The starting design was a 63-residue, three-helix minibinder modelled against a DUF538 family protein from flowering plants (Mesangiospermae). It sat with its second helix across a largely hydrophobic patch of loops and neighbouring strand. All structures and outcomes here are computed predictions, untested at the bench.

Target sequence: MADKKEGGIVKKGHEEGIKMAVSILEEFGLPLGLLPLEDVIEVGFVRSSGYMWIHQKKKVEHNFKMISKLVSYDSEITGYVSKKLIKKLKGVKAKELMLWPPVSEIIVDDTPTGKIHFKSLAGITKTFPVEAFAAGQ

Starting design: MTAEEMIELAFKKAKENKENEYIYSFYYAVIIYFLEYLKSGGDKKLLKKIEKKIKKLAKKYLN

Folding the sequences together gives this model.
């Protein structure tokens, strides 16, 4: 199988990396504050497969204030992006009951429910208002 | 096995398998499903006792 990054568009540096990450989120109908990245080194995207990779200098922990949820973002984050969906997500963990379960999927409802779903690797799903992840949250 | 012993075992197993996302997530799910069971049964005293235990165990096993 070919390298997952083959054929991908790559943006290096924080400004260009952030622009690309936000552009991907916007294009696929995902909230623009979903990935609160810091000190980005590189962002890549393979349009044919939806494969996205993000490299930032160090792990970031971000508190989404509306829902009082602490989410960690590893120095390397990968996933497959499609309409209102990220699958096979790696590098994101959402604090729950003093544990850090990995998030494997993020799903925005296609209907106007205003809900976004975080699915753990073992299938536990947590549902939040989509505005909790708007830009600046 | 008591409820407290079951929760402690789940945390211990998660810690022992911290580098294996699948096994870690399995034991996280065990803890979640057990708490939902307690909530559905209405045993609020046991639920609160277990929630307090979870906080102590998280500090001990999953820093």
């Amino acid at each position: 199988m070919a390298d997952k990054k083959e054929g991908g568009i790559v943006k290096k540096g924080h400004e260009e990396g952030i622009k690309m990450a936000v552009s991907i989120l916007e294009e696929f109908g995902l909230p623009l504050g979903l990935l609160p990245l810091e000190d980005v080194i590189e962002v890549g995207f393979v349009r044919s497969s939806g494969y996205m990779w993000i490299h930032q200098k160090k792990k970031v922990e971000h508190n989404f204030k509306m829902i009082s949820k602490l989410v960690s973002y590893d120095s390397e984050i990968t996933g497959y992006v499609s309409k209102k969906l990220i699958k096979k997500l790696k590098g994101v963990k959402a604090k729950e009951l003093m544990l850090w379960p990995p998030v494997s999927e993020i799903i925005v409802d296609d209907t106007p429910t205003g809900k976004i779903h975080f699915k753990s690797l073992a299938g536990i799903t947590k549902t939040f208002p989509v505005e909790a992840f708007a830009a600046g949250q | 096995m008591t409820a407290e012993e079951m929760i402690e075992l789940a945390f211990k197993k998660a810690k022992e398998n911290k580098e294996n996302e699948y096994i870690y997530s399995f034991y996280y799910a065990v803890i979640i499903y057990f708490l939902e069971y307690l909530k559905s049964g209405g045993d609020k005293k046991l639920l609160k006792k277990i929630e307090k235990k979870i906080k102590k165990l998280a500090k001990k096993y999953l820093n």

On helix 2, the binder's Y24 hydrogen-bonded to the backbone of target W100, and Y28 lay against target E96, L99, P101 and I124. Binder residues E21, Y22 and S25 covered target P102, L121 and A122, while A29, I32, Y33 and L35 covered L97 and I124. From the flanking helices, F11, I54, A58 and L62 met the target's L97 to L99 stretch. Each design below was made from, and compared with, the best one so far, called the template.

The bottom line on Y28F was poorer predicted binding. Phenylalanine kept the ring that had rested on target E96, L99, P101 and I124, yet the binder could no longer be placed reliably. This suggested that the hydroxyl mattered, although the starting contacts showed no hydrogen bond to explain why.

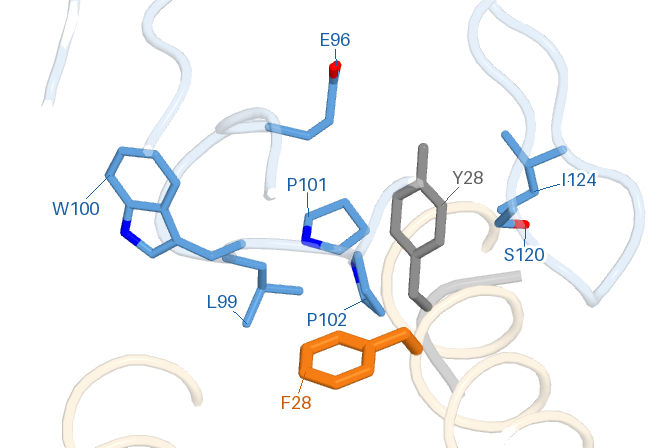
Y28F near target E96, L99, P101 and I124, with the old side chain gray, the new one orange and target residues blue. Here and below, any dashes link polar atoms that lie close in one sampled model; the text goes by what most predictions agree on, which may be fewer bonds.

Introduced into the template, A58S produced essentially no change in predicted binding. Serine touched target M98 from helix 3 just as alanine had, and the binder's K15 picked up L99. A small polar group seemed acceptable here, but without an advantage it was not kept.

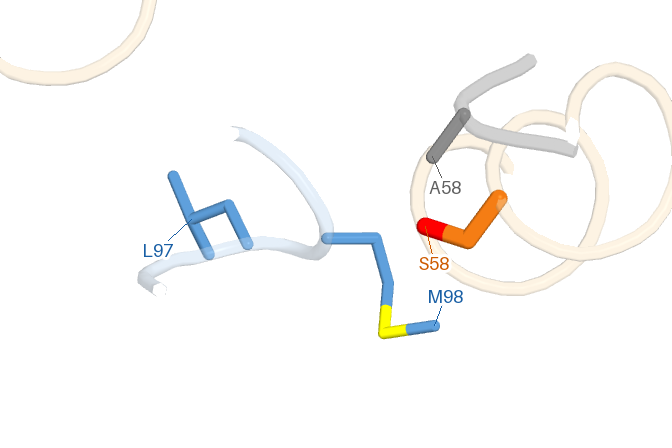
A58S beside target L97 and M98.

S25F probably left the binder holding the target less tightly. The small serine on helix 2 had fitted against target L121 and A122, and with phenylalanine no dependable arrangement emerged. A hydrophobic neighbourhood does not guarantee room for a ring, and crowding was the likely problem.

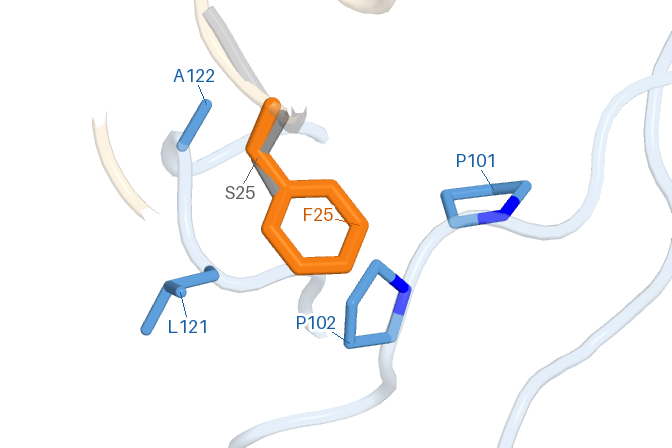
S25F laid onto the earlier design's pose, near target L121 and A122.

For binding to the target, Y24W was predicted to be unfavorable. The tyrosine had both rested against target W100 and P102 and hydrogen-bonded to the W100 backbone. The tryptophan design had no convincing docked position, perhaps because the larger ring, with its donor in a different place, could not do both jobs.

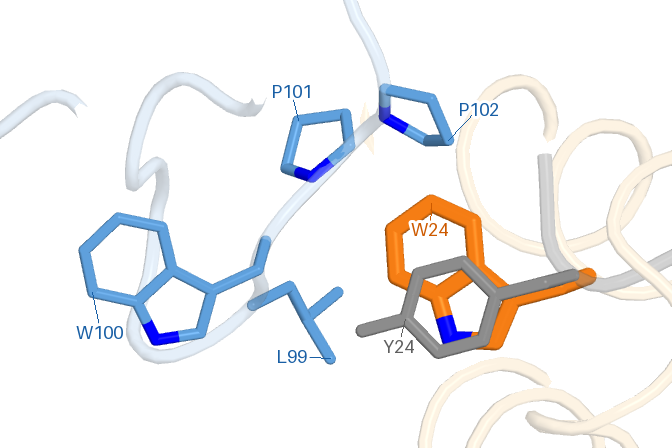
Y24W alongside target L99, W100, P101 and P102.

With A29Y, the binder was expected to bind about as tightly. Tyrosine kept alanine's contact with target I124. Elsewhere, the binder's A14 reached L99 and its Y61 hydrogen-bonded to the L121 backbone, but I54 and A58 let go of L97 and M98. These shifts may have cancelled out, and the template stayed.

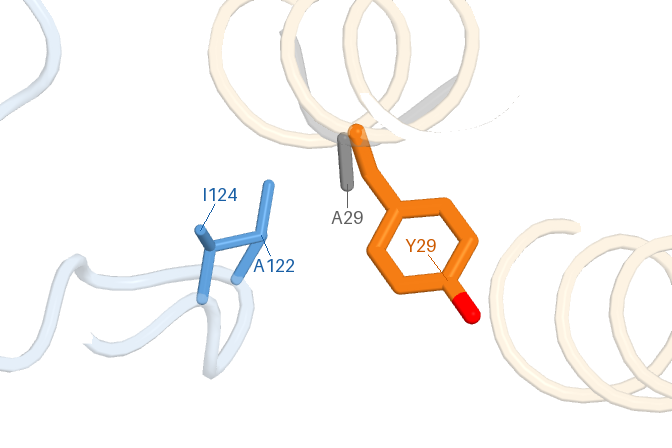
A29Y next to target A122 and I124.

The Y28V variant underperformed the template in predicted binding, and its position on the target was uncertain. Valine is hydrophobic but short, so it presumably could not span the gap from target L99 and P101 to I124 as tyrosine had.

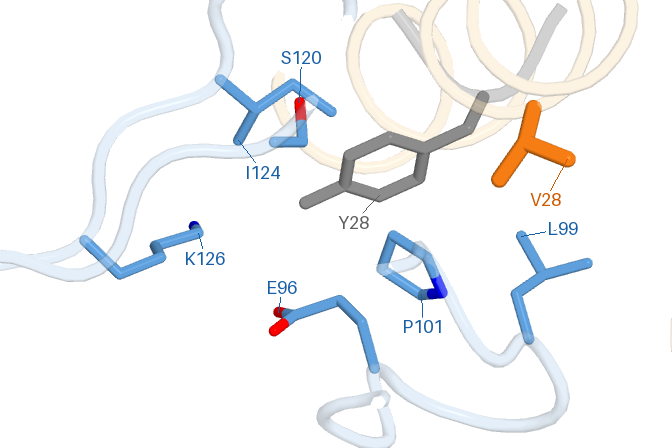
Y28V among target E96, L99, P101 and I124.

For A29K, the bottom line was that predicted binding hardly moved. Lysine retained target I124 and added packing and a backbone hydrogen bond at A122. The surroundings shifted much as with A29Y, while the binder's F11 also gained L97 and its Y33 lost I124. Position 29 apparently had room for very different side chains, but neither replacement was adopted.

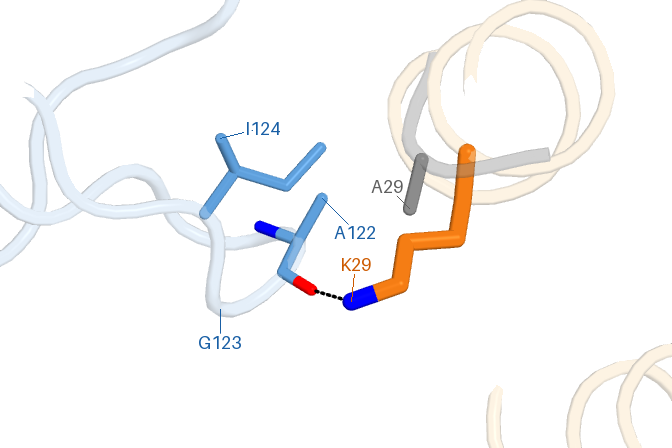
A29K by target A122, G123 and I124.

Placed in the template, Y28E produced a loss in predicted binding, with no trustworthy model of the complex. Glutamate removed the ring and brought a negative charge to a site lined by target L99, P101, I124 and the acidic E96. Both burial of that charge and repulsion could have contributed.

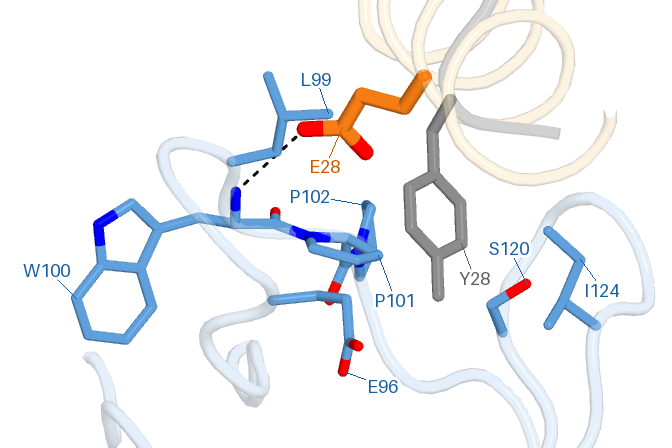
Y28E near target E96, L99, P101 and I124.

E21K probably made the binder's hold on the target weaker. Glutamate, near the start of helix 2, had lain against target P102, and the lysine design found no reliable placement. That packing alone did not explain the loss, but target K90 was nearby and might have repelled a new positive charge.

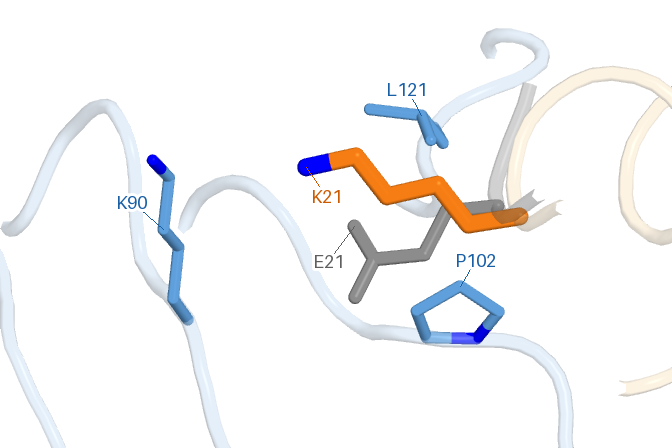
E21K with target K90, P102 and L121.

F11E was computed to be unfavorable for binding the target. The helix 1 phenylalanine had covered target L99, and with glutamate the docking became uncertain. A carboxylate was probably a poor neighbour for the nonpolar side chains of that loop.

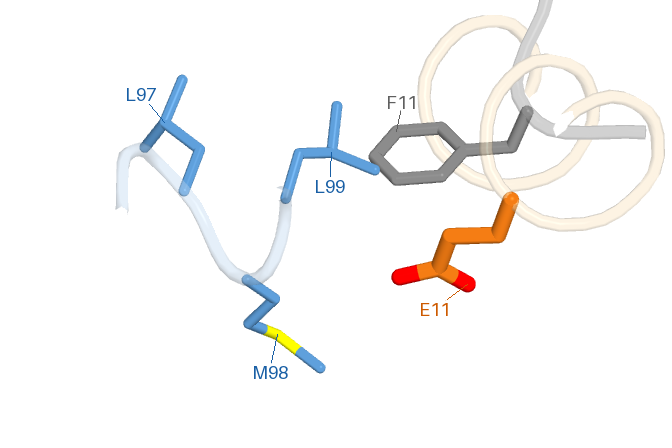
F11E facing target L97, M98 and L99.

With Y28K, the binder was expected to bind less tightly. Lysine might in principle have paired with target E96, but no credible pose replaced the tyrosine's packing. Since both charges had now fared poorly, the site seemed to depend on tyrosine's particular shape and chemistry more than on electrostatics.

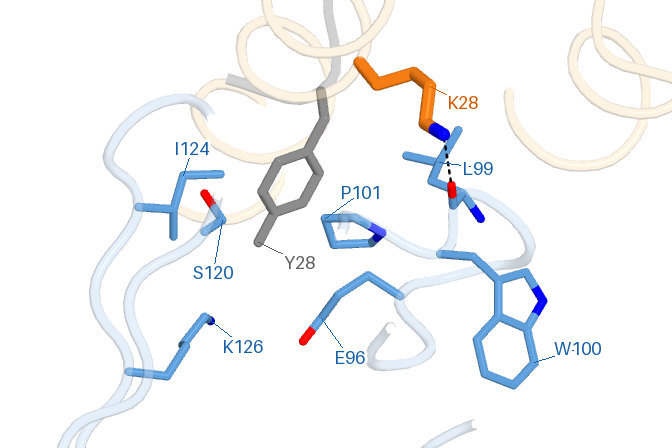
Y28K among target E96, L99, P101 and I124.

The I31V variant outperformed the template in predicted binding by a wide margin. On helix 2, isoleucine had only grazed target L97 and L99, and valine merely brushed L97. The larger changes lay elsewhere: the binder's A14 and K15 gained L99 and Y28 gained S120, while S25 lost A122 and both I32 and I54 lost L97. Removing one methyl group may have let the helices settle differently against the loop, though the contacts did not account for the size of the gain. This design became the template.

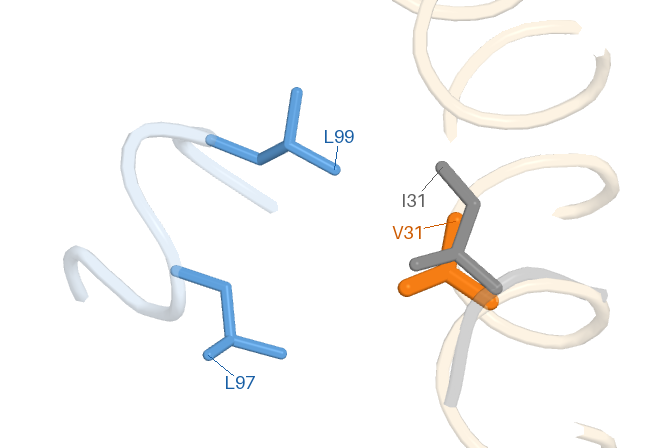
I31V beside target L97 and L99.

The bottom line on I32Y was improved predicted binding. In the new template, isoleucine touched only target I124, whereas tyrosine reached both I124 and L97, plausibly bridging strand and loop with its broad ring. The binder's V31 now lay against L97, S25 regained A122 and I54 met M98, although A14 and K15 left L99 and Y24 left P101. The template became I31V/I32Y.

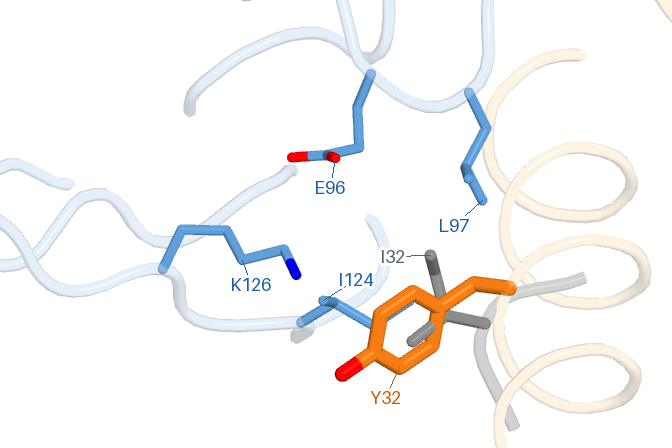
I32Y with target E96, L97, I124 and K126.

Introduced into this template, Y32F gave no appreciable change in predicted binding. Phenylalanine held both target L97 and I124, and only the contact between binder S25 and target L121 dropped away. Unlike at position 28, the ring appeared sufficient without its hydroxyl. The template kept its tyrosine.

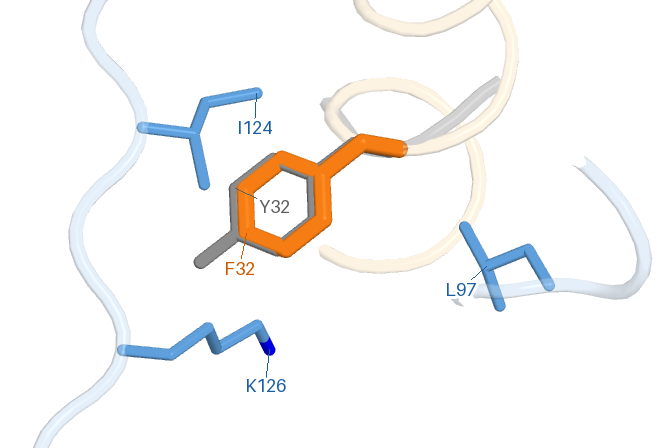
Y32F near target L97, I124 and K126.

F11A probably left the binder holding the target about as tightly. Phenylalanine had covered target M98 and L99, while alanine scarcely reached L99. The binder's A14 and K15 moved onto L99 and Y61 hydrogen-bonded to the L121 backbone, while S25 lost A122 and I54 and A58 lost M98. The ring thus looked dispensable here, hinting that F11E had suffered from its charge, though that was tried on an earlier template. F11 was retained.

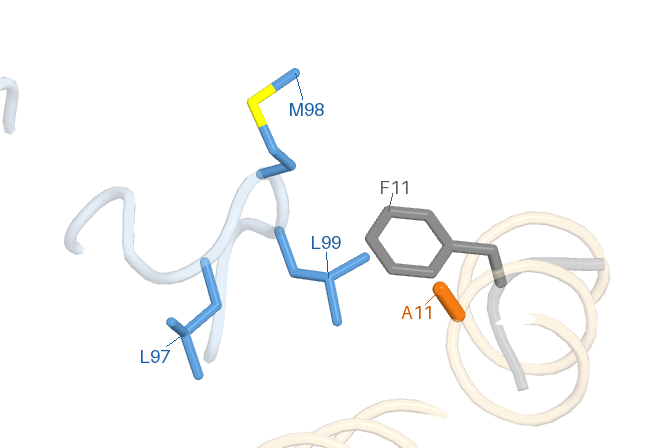
F11A facing target L97, M98 and L99.

Y28L was predicted to be strongly unfavorable for binding the target. Tyrosine had still been lying across target E96, L99, P101 and I124, and leucine left the binder without a well-defined placement. Hydrophobic bulk was apparently no substitute for a flat ring tipped with a hydroxyl.

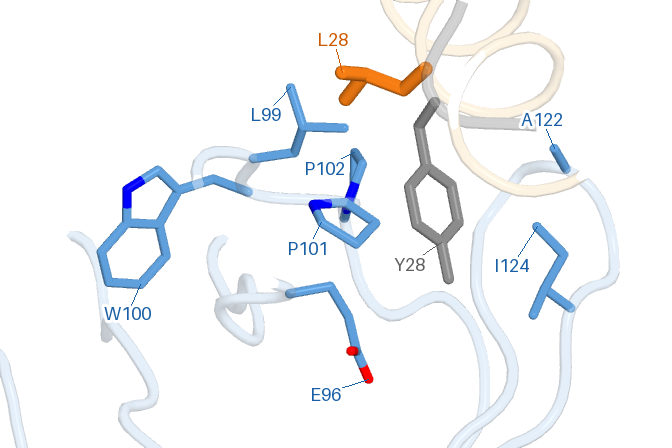
Y28L among target E96, L99, P101 and I124.

With Y32L, the binder was expected to bind far less tightly. Leucine kept target I124 but missed L97. The binder's V31 also lost L97, and I54 and A58 lost M98. New contacts from A14 and K15 to L99, and a hydrogen bond from Y28 to E96, evidently did not compensate. Taken with the isoleucine and phenylalanine results, this pointed to the reach of an aromatic ring as the useful feature at position 32.

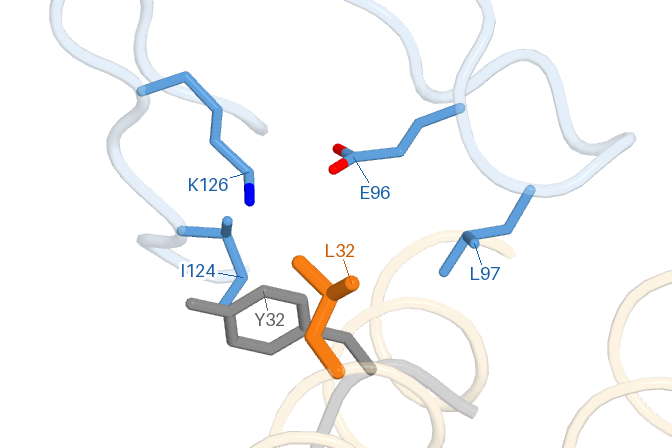
Y32L with target E96, L97, I124 and K126.

The Y28V variant, now built on I31V/I32Y, fell far short of the template in predicted binding. Tyrosine's contacts with target E96, L99, P101 and I124 again gave way to an uncertain pose. The improvements nearby had apparently not made the binder any less dependent on Y28.

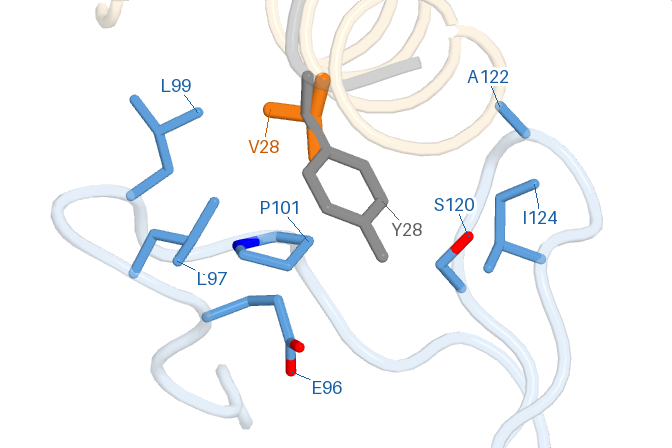
Y28V near target E96, L97, L99, P101 and I124.

For Y61L, the bottom line was better predicted binding. The helix 3 tyrosine had made no consistent contact with the target in this template, whereas leucine settled against target A122, as did the binder's L57. A14 and K15 regained L99, while S25 lost A122 and I54 and A58 lost M98. The smaller nonpolar side chain may have let helix 3 approach A122 more closely. The mutation was kept.

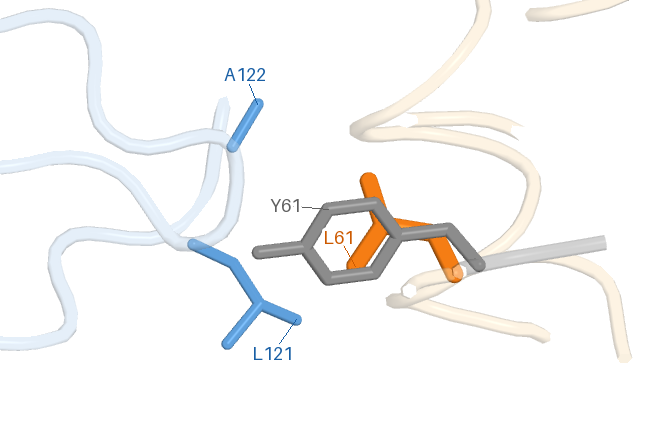
Y61L by target L121 and A122, with the old binder laid onto the new pose.

The best design overall was therefore I31V/I32Y/Y61L, predicted to bind far better than the starting design and modelled with a confident interface.

Final design: MTAEEMIELAFKKAKENKENEYIYSFYYAVVYYFLEYLKSGGDKKLLKKIEKKIKKLAKKLLN

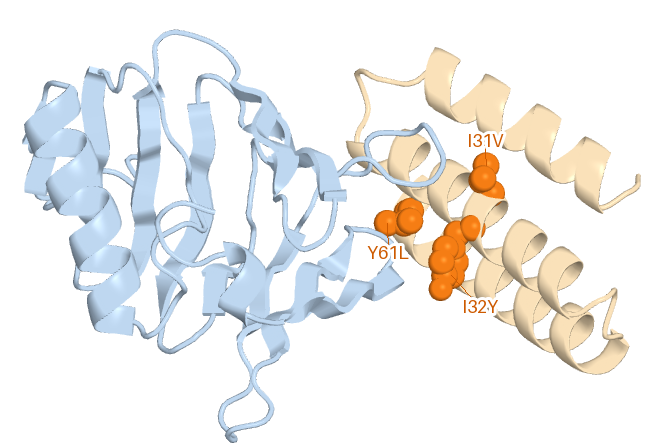
The whole final complex, with the target pale blue, the binder pale orange and the side chains that differ from the start as orange spheres.

The predictions favored a binder that covered the target's L97 to P101 loop together with L121, A122 and I124, chiefly from helix 2. Binder position 28 called for tyrosine, since every replacement tried there did worse, even phenylalanine. Y24 supplied packing and a hydrogen bond to the W100 backbone, and position 32 did best with tyrosine or phenylalanine spanning L97 and I124. Around these rings, modest size was preferred: serine at 25, valine at 31 and leucine at 61. Glutamate suited position 21, where it formed a salt bridge with target K90 in the final model, consistent with the result for E21K.

Positions 29 and 58 tolerated the substitutions tried, and position 11 accepted alanine as well as phenylalanine. The models argued against glutamate at 11, lysine at 21, larger side chains such as tryptophan at 24 or phenylalanine at 25, and an aliphatic residue in place of the ring at 28 or 32.